Q: The target is copper resistance protein K from Cupriavidus metallidurans: VDMSNVVKTYDLQDGSKVHVFKDGKMGMENKFGKSMNMPEGKVMETRDGTKIIMKGNEIFRLDEALRKGHSEGG

The starting design is a 92-residue minibinder: SPPPSIIIMTGRELRAVLRRLYRRSGEVRRRYGRFVDEVLANPGAPLSDEQIALIITIVTDYMSPRQILRDTEAERRRERREERRKKKKGKN

In silico complex, binder last:
Amino acid sequence: VDMSNVVKTYDLQDGSKVHVFKDGKMGMENKFGKSMNMPEGKVMETRDGTKIIMKGNEIFRLDEALRKGHSEGG
Amino acid sequence: SPPPSIIIMTGRELRAVLRRLYRRSGEVRRRYGRFVDEVLANPGAPLSDEQIALIITIVTDYMSPRQILRDTEAERRRERREERRKKKKGKN
């Protein structure tokens, strides 16, 4: 994966990763760095406890606003 | 900067987007009314993964990403106004 074109990476609970690239495309890899199929319509949980779901060409990220102890760094 | 492909929402904001769609769309009321009623009746309850997936399916079927983001930002502004009102009232 060419990390110079990645604008955001989500580390998932199972050790896999989802990368968002500058052109808006997305890629997924397992914990060993191998490409994976991108599940559409399935909720995935990040290691920091948020939830993401891919639908169409968008990622929806659900943050818990009522837990105001966490700031997003980027 | 490039347009984001990520839409960030809280559970409250997701419910608000769904509520607005439900109020505007007779088809959503007919097809999903019992589900929407259940979700909106329990605003403090965590959404299950199945509920999240279905809500996202519904809103993306009836709204563009731009419309979803616009409604999310509108609810975010409402939340900020409510918090300012509470702070002005203080604890008294």

How does it sit on the target?

A: Every structure and binding effect described here is predicted by computation, not measured. The binder lays a strand alongside a target strand, with its Ser5, Ile7 and Met9 forming backbone hydrogen bonds to the target's Ile59, Arg61 and Asp63. Binder residues Ile7, Ile56, Thr60 and Ile68 gather around the target's Phe60, while Met9, Leu14 and Ile52 meet the target's Leu62. The binder's Asp49 adds a salt bridge to the target's Lys51.

Q: What happens with glutamate in place of Ile8, on the binder's strand?

A: Computed binding stays about level, so the starting design remains the current lead. Isoleucine rests against the target's Arg61; glutamate keeps that contact and adds a salt bridge. It also lies near the target's Asp63, and repulsion between the two acids may cancel the benefit.

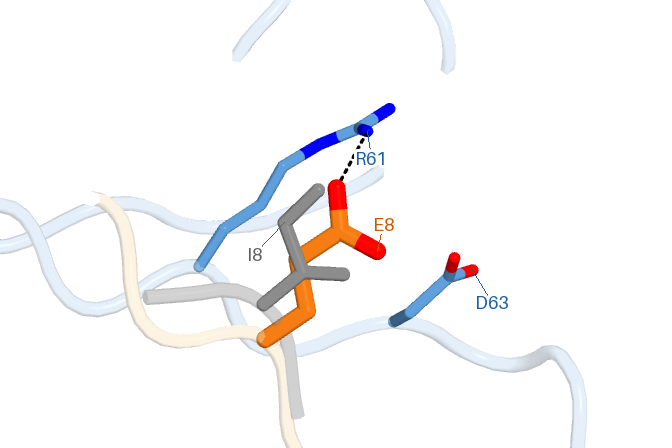
Glutamate (orange) in place of the binder's Ile8 (gray), with the target's Arg61 and Asp63 in blue. The close-ups each come from a single predicted structure, whose polar contacts are dashed; some don't hold up in repeat predictions, and the text doesn't count them.

Q: And methionine in place of Ile6, with tryptophan in place of Glu83?

A: The pair is predicted to be harmless, but brings no advance and is not kept. On the strand, methionine retains the target's Ile59 and exchanges its Val20 for Tyr10. In the fourth helix, tryptophan hydrogen-bonds to the target's His70, where glutamate had no lasting partner. Extra contacts need not improve a design.

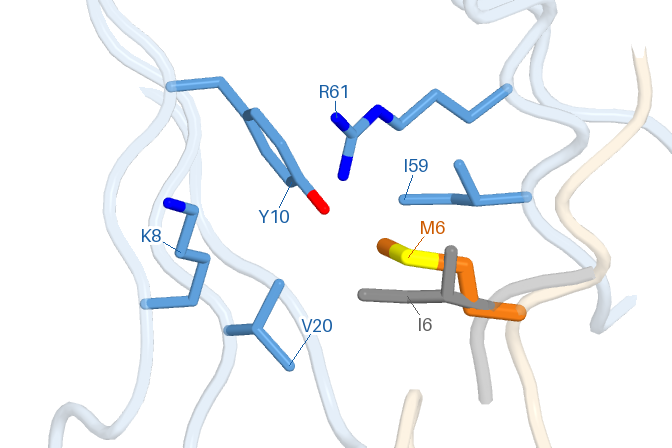
Methionine in place of Ile6, with the target's Tyr10, Val20 and Ile59.

Q: What about glycine in place of Ser5, serine in place of Gly11 and glutamine in place of Glu13?

A: Computed binding goes up slightly, and this variant becomes the current lead. Gly5 preserves the backbone bond to the target's Ile59. In the binder's first helix, Ser11 hydrogen-bonds to the target's Glu64, where glycine only grazed Asp63, and Gln13 brushes the target's Leu66. The new hydrogen bond is a plausible cause, though the replacements come together.

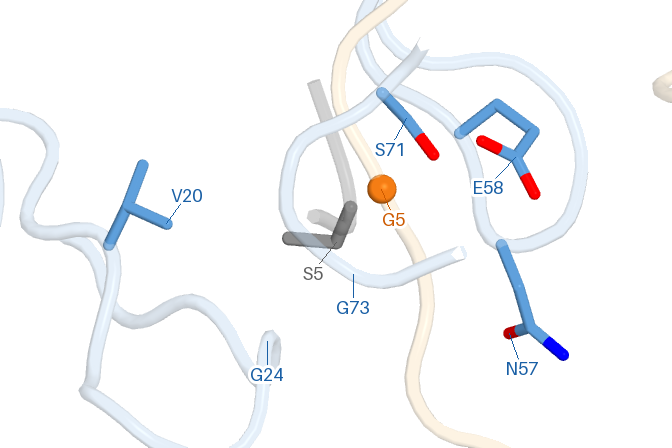
Glycine in place of Ser5, with target residues including Gly24, Asn57 and Glu58.

Q: How does glycine in place of Met9 fare, with valine in place of Thr60?

A: Computed binding goes down sharply. Valine, in the third helix, still touches the target's Lys55 and Phe60. Glycine keeps methionine's backbone bonds but loses the target's Leu62; the binder shifts, and its Ser11 hydrogen bond disappears. Lost hydrophobic contact and a floppier strand could explain this, although valine cannot be cleared.

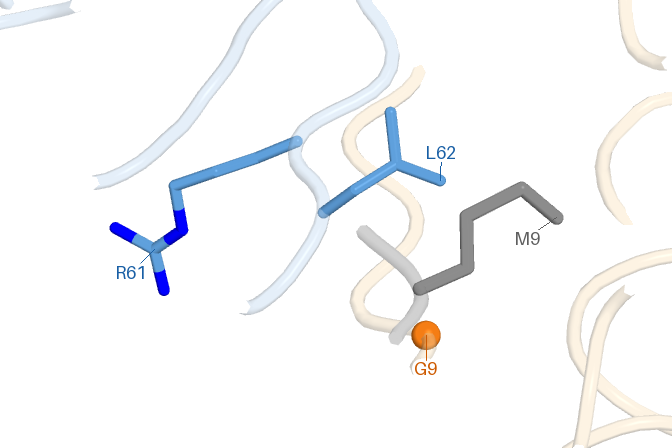
Glycine in place of Met9, with the target's Arg61 and Leu62.

Q: What does leucine in place of the binder's Val59 do?

A: It is predicted to make little difference, and the current lead stands. Neither side chain at this third-helix position holds a contact with the target, though the binder settles differently and its Leu14 leaves the target's Leu62.

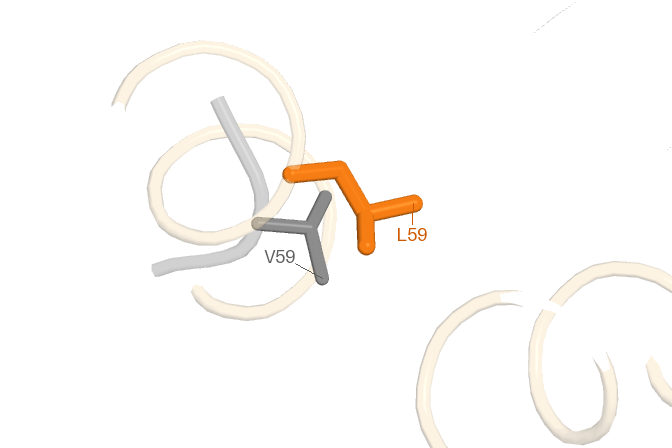
Leucine in place of Val59, with no target residue near enough to draw.

Q: And serine in place of Pro3, histidine in place of Pro65 and methionine in place of Leu69?

A: Together they are predicted to be very harmful. The binder can no longer be placed reliably, so the new contacts are unknown. Of the old residues, only Pro65 in the fourth helix consistently touches the target, at Glu58. Removing prolines may loosen the binder's shape, but no single replacement can be blamed.

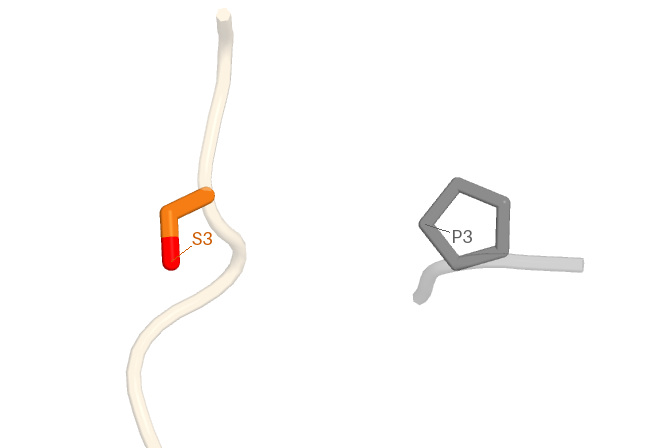
Serine in place of Pro3, with the old binder overlaid on the new pose and no target residue in drawing range.

Q: What about tyrosine in place of Ile8?

A: Computed binding goes down. Tyrosine lies against the target's Arg61, as isoleucine does, and the binder moves. The larger ring may be awkward to accommodate, but the contacts give no clear explanation.

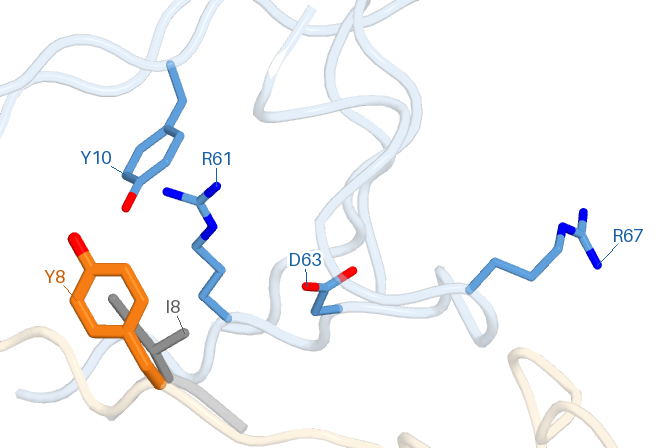
Tyrosine in place of Ile8, with the target's Tyr10, Arg61, Asp63 and Arg67.

Q: And valine in place of Ile8, with glutamine in place of Leu47?

A: This variant leaves computed binding much as it was and is set aside. Valine, branched like isoleucine and well suited to strands, still reaches the target's Arg61. Glutamine, in a loop, gives up only a glancing contact with the target's Lys51.

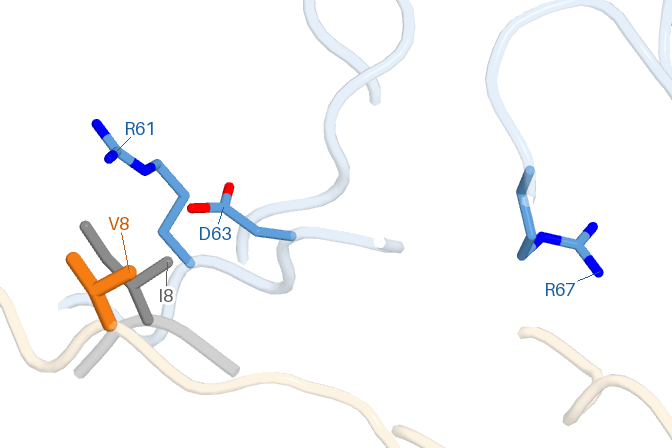
Valine in place of Ile8, with the target's Arg61, Asp63 and Arg67.

Q: What follows from histidine in place of Gly5, glutamine in place of Ile6 and valine in place of Gln13?

A: The combination is predicted to be harmful. Histidine adds hydrogen bonds to the target's Asn57, and glutamine bonds to its Tyr10 and Arg61. However, binder position 6 loses the target's Val20, binder Ile8 loses the target's Arg61, and valine drops a faint touch on the target's Leu66. Polar groups must shed water to pair up, so the new bonds may not repay the lost packing.

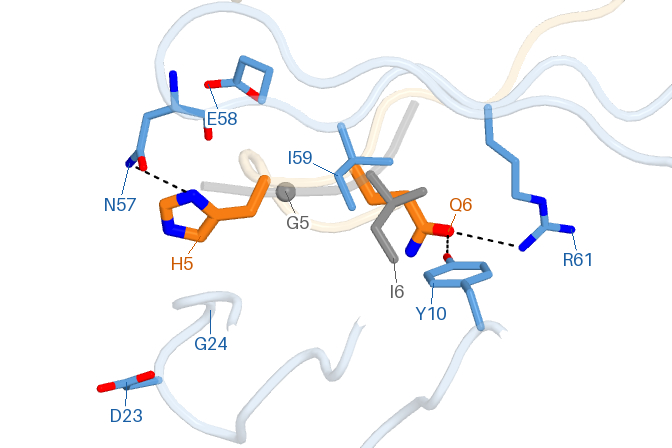
Histidine in place of Gly5 and glutamine in place of Ile6, with the target's Tyr10, Asn57, Ile59 and Arg61.

Q: How about leucine in place of Met9 and serine in place of Thr10?

A: Computed binding hardly moves, and neither is kept. Leucine preserves the backbone bonds while its side chain meets the target's Phe60 instead of Leu62. In the adjoining loop, serine touches the target's Leu66, where threonine touched Glu64. Unlike glycine, leucine still offers hydrophobic bulk, which may be why it is tolerated.

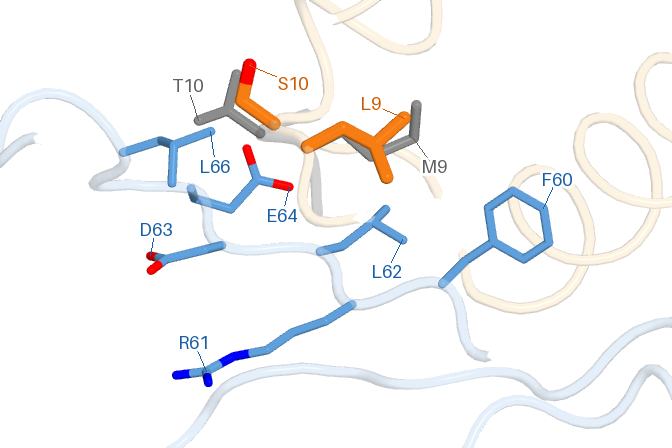
Leucine in place of Met9 and serine in place of Thr10, with the target's Phe60, Leu62, Glu64 and Leu66.

Q: And tryptophan in place of Ile6, leucine in place of Met9 and histidine in place of Thr10?

A: Here computed binding goes down a long way. Tryptophan spreads beyond the target's Val20 to Lys8, Tyr10 and Ile59, and histidine adds the target's Arg67. Leucine keeps only its backbone bonds. The binder shifts, losing the bond from its Gly5 to the target's Ile59 and the contact of its Leu14 with the target's Leu62. The bulky rings may disturb the strand pairing, though their effects are not separated.

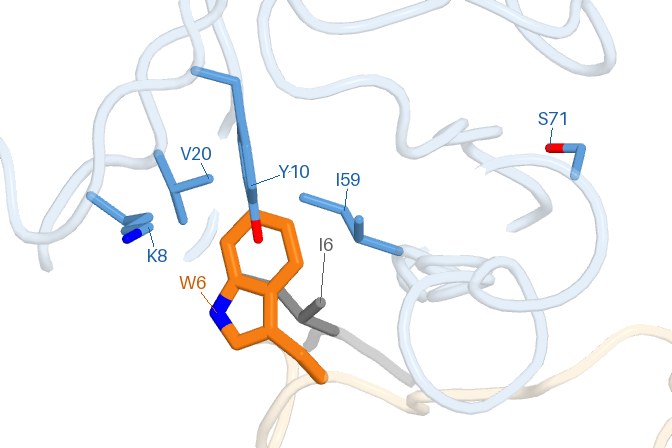
Tryptophan in place of Ile6, with the target's Lys8, Tyr10, Val20 and Ile59.

Q: What does glutamate in place of Ile8 do on the current lead?

A: This time it is predicted to be slightly helpful, and it is carried forward. Glutamate again keeps the contact with the target's Arg61 and adds a salt bridge, but the binder shifts and the close approach to the target's Asp63 is absent. Attraction without that repulsion may explain why the same replacement fares differently here.

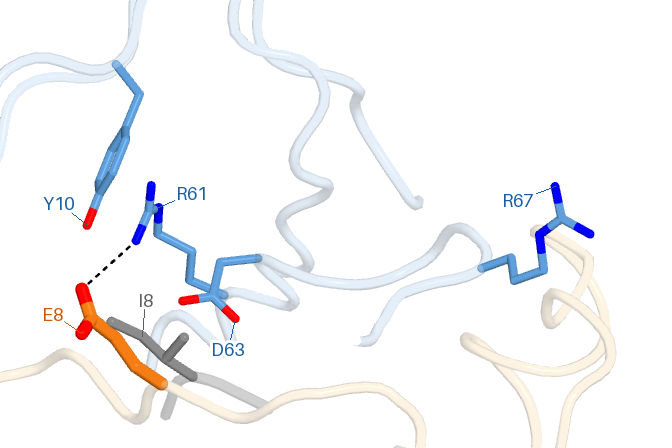
Glutamate in place of Ile8, with the target's Tyr10, Arg61, Asp63 and Arg67.

Q: What about phenylalanine in place of Ile7, next door on the strand?

A: Computed binding goes down. Phenylalanine retains the backbone bonds and the target's Phe60, and also reaches its Glu58, while the binder's Ile6 loses the target's Tyr10. Isoleucine may simply fit better among the binder side chains already crowding that spot.

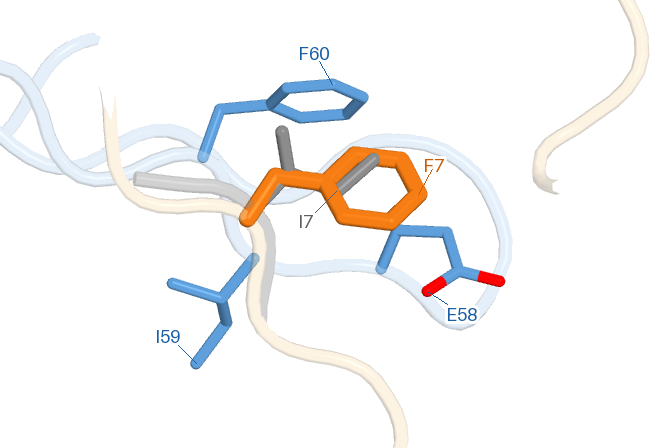
Phenylalanine in place of Ile7, with the target's Glu58, Ile59 and Phe60.

Q: And serine in place of Gly5, restoring the starting residue?

A: It is predicted to be harmless but no help, so glycine stays. Serine keeps the backbone bond to the target's Ile59 and adds one to Asn57. This suggests that glycine contributed little to the earlier gain.

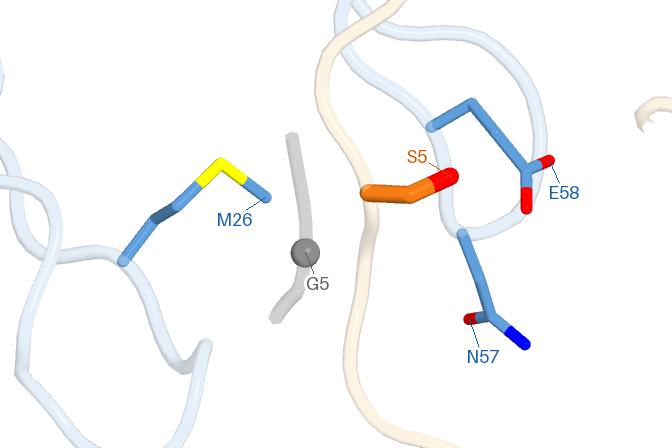
Serine in place of Gly5, with the target's Met26, Asn57 and Glu58.

Q: What happens with serine in place of the binder's Asp61?

A: Computed binding is essentially unchanged, and aspartate is retained. Neither residue at this third-helix position engages the target consistently, which probably accounts for the indifference.

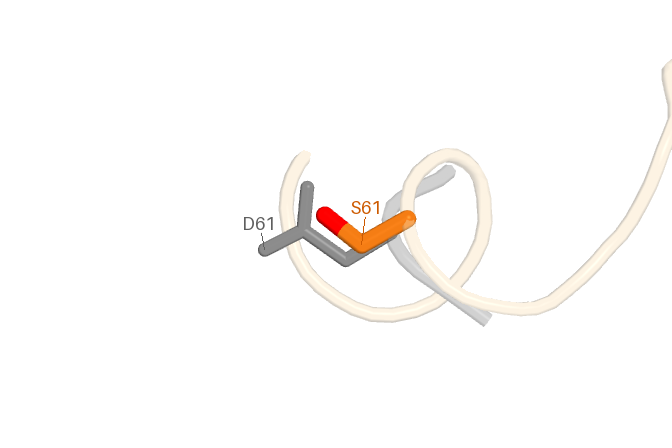
Serine in place of Asp61, with no target residue close enough to show.

Q: How does valine in place of Ile6 fare, with arginine in place of Glu38?

A: Computed binding goes up, making this variant the current lead. Isoleucine here touches the target's Lys8, Tyr10 and Val20, whereas valine sits against its Val20 and Ile59. The binder's Pro3 and Pro4 also gain the target's Lys8 and Gly24, respectively, so the smaller side chain may let that end settle closer. Position 38, in the second helix, has no stable target contact either way, but its charge reversal could still contribute.

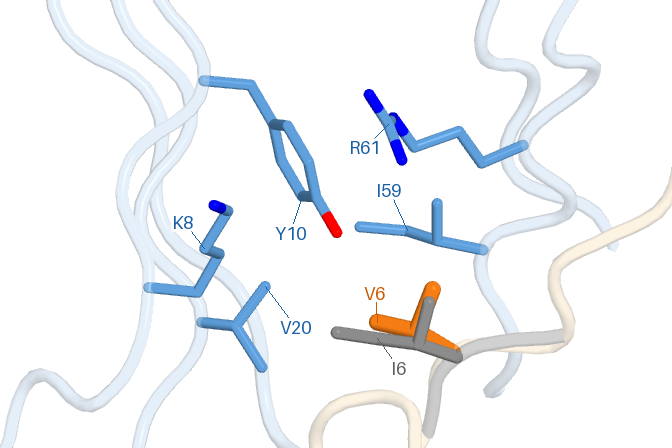
Valine in place of Ile6, with the target's Lys8, Tyr10, Val20 and Ile59.

Q: And histidine in place of Gly5, isoleucine in place of Asp49 and tyrosine in place of Ile56?

A: The set is predicted to be severely harmful, and no dependable arrangement of the complex emerges. In the current lead, Gly5 bonds to the target's Ile59, Asp49 pairs with the target's Lys51, and Ile56 nestles against the target's Ile53, Lys55 and Phe60. Losing a salt bridge and crowding that patch could dislodge the third helix, although histidine may share the blame.

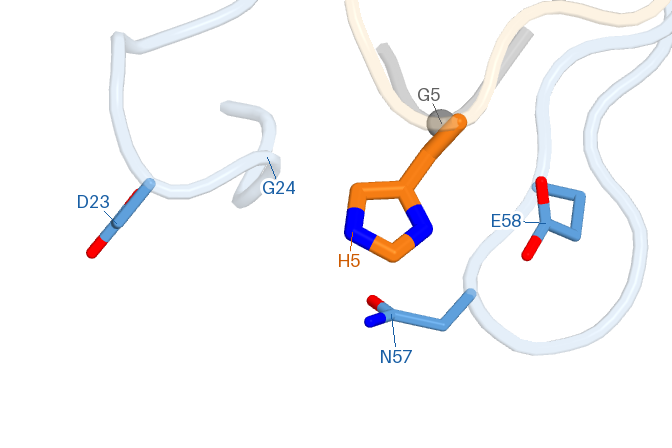
Histidine in place of Gly5, with the target's Asp23, Gly24, Asn57 and Glu58.

Q: What about serine in place of Thr10 by itself?

A: Computed binding holds about steady, and threonine stays. Its contact with the target's Leu66 gives way to light touches on Leu62, Asp63 and Arg67, so threonine's extra methyl group seems dispensable.

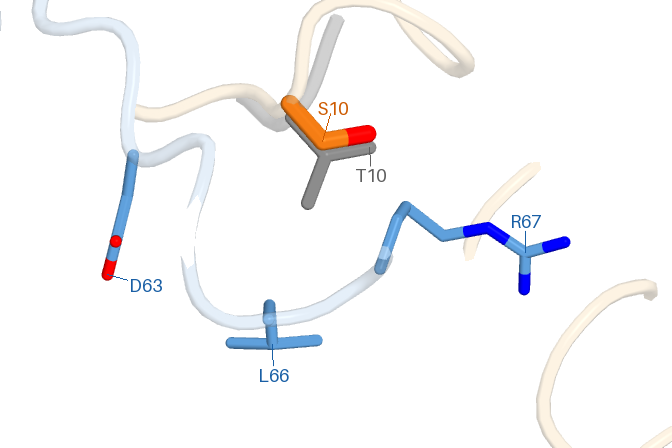
Serine in place of Thr10, with the target's Asp63, Leu66 and Arg67.

Q: And glycine in place of Ser1, with valine in place of Ser11?

A: With these, computed binding goes down. Binder position 1 has no regular partner before or after. Valine gains a backbone bond to the target's Asp63 and leans on Glu64, but loses serine's hydrogen bond to that glutamate. That loss is the likelier cause, though it is not isolated.

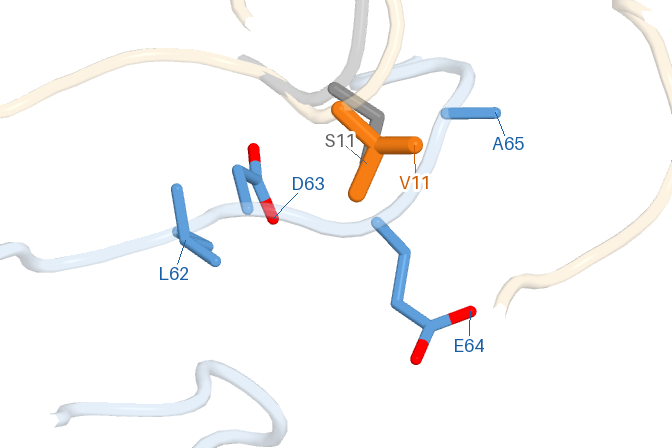
Valine in place of Ser11, with the target's Leu62, Asp63, Glu64 and Ala65.

Q: Which design comes out best overall?

A: It is the variant carrying Gly5, Val6, Glu8, Ser11, Gln13 and Arg38: SPPPGVIEMTSRQLRAVLRRLYRRSGEVRRRYGRFVDRVLANPGAPLSDEQIALIITIVTDYMSPRQILRDTEAERRRERREERRKKKKGKN

Its computed binding is far above that of the starting design, and its interface is predicted with confidence.

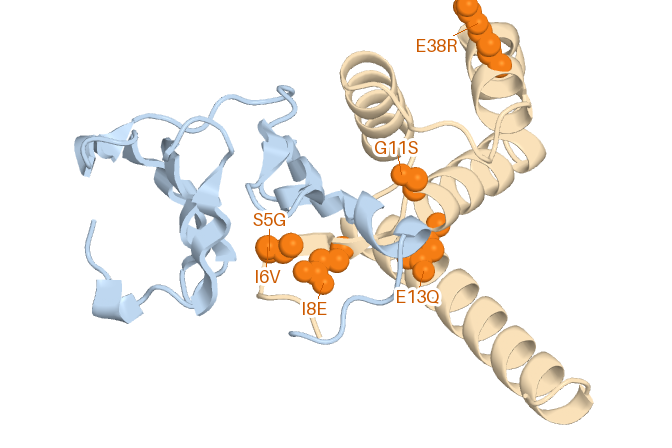
The whole final complex, with the target pale blue, the binder pale orange and side chains that differ from the start as orange spheres.

Q: What does this target want from a binder?

A: The predictions favor backbone pairing from binder positions 5, 7 and 9 to the target's Ile59, Arg61 and Asp63. Along that stretch they favor glycine or serine at 5, a modest hydrophobic residue such as valine at 6, isoleucine over phenylalanine at 7, and methionine or leucine at 9. Glutamate at 8 suits the target's Arg61, apparently when it stays clear of Asp63, and serine at 11 offers a hydrogen bond to the target's Glu64.

The best design also keeps its Leu14, Ile52, Ile56, Thr60 and Ile68 around the target's Phe60 and Leu62, its Asp49 beside the target's Lys51, and its Pro65 against the target's Glu58, though none is tested alone. The predictions argue against aromatic rings at binder positions 7 and 8 and, less certainly because other replacements accompany them, against rings at 5, 6 and 56 or glycine at 9. They favor side chains that fit the paired strands over those that merely add contacts.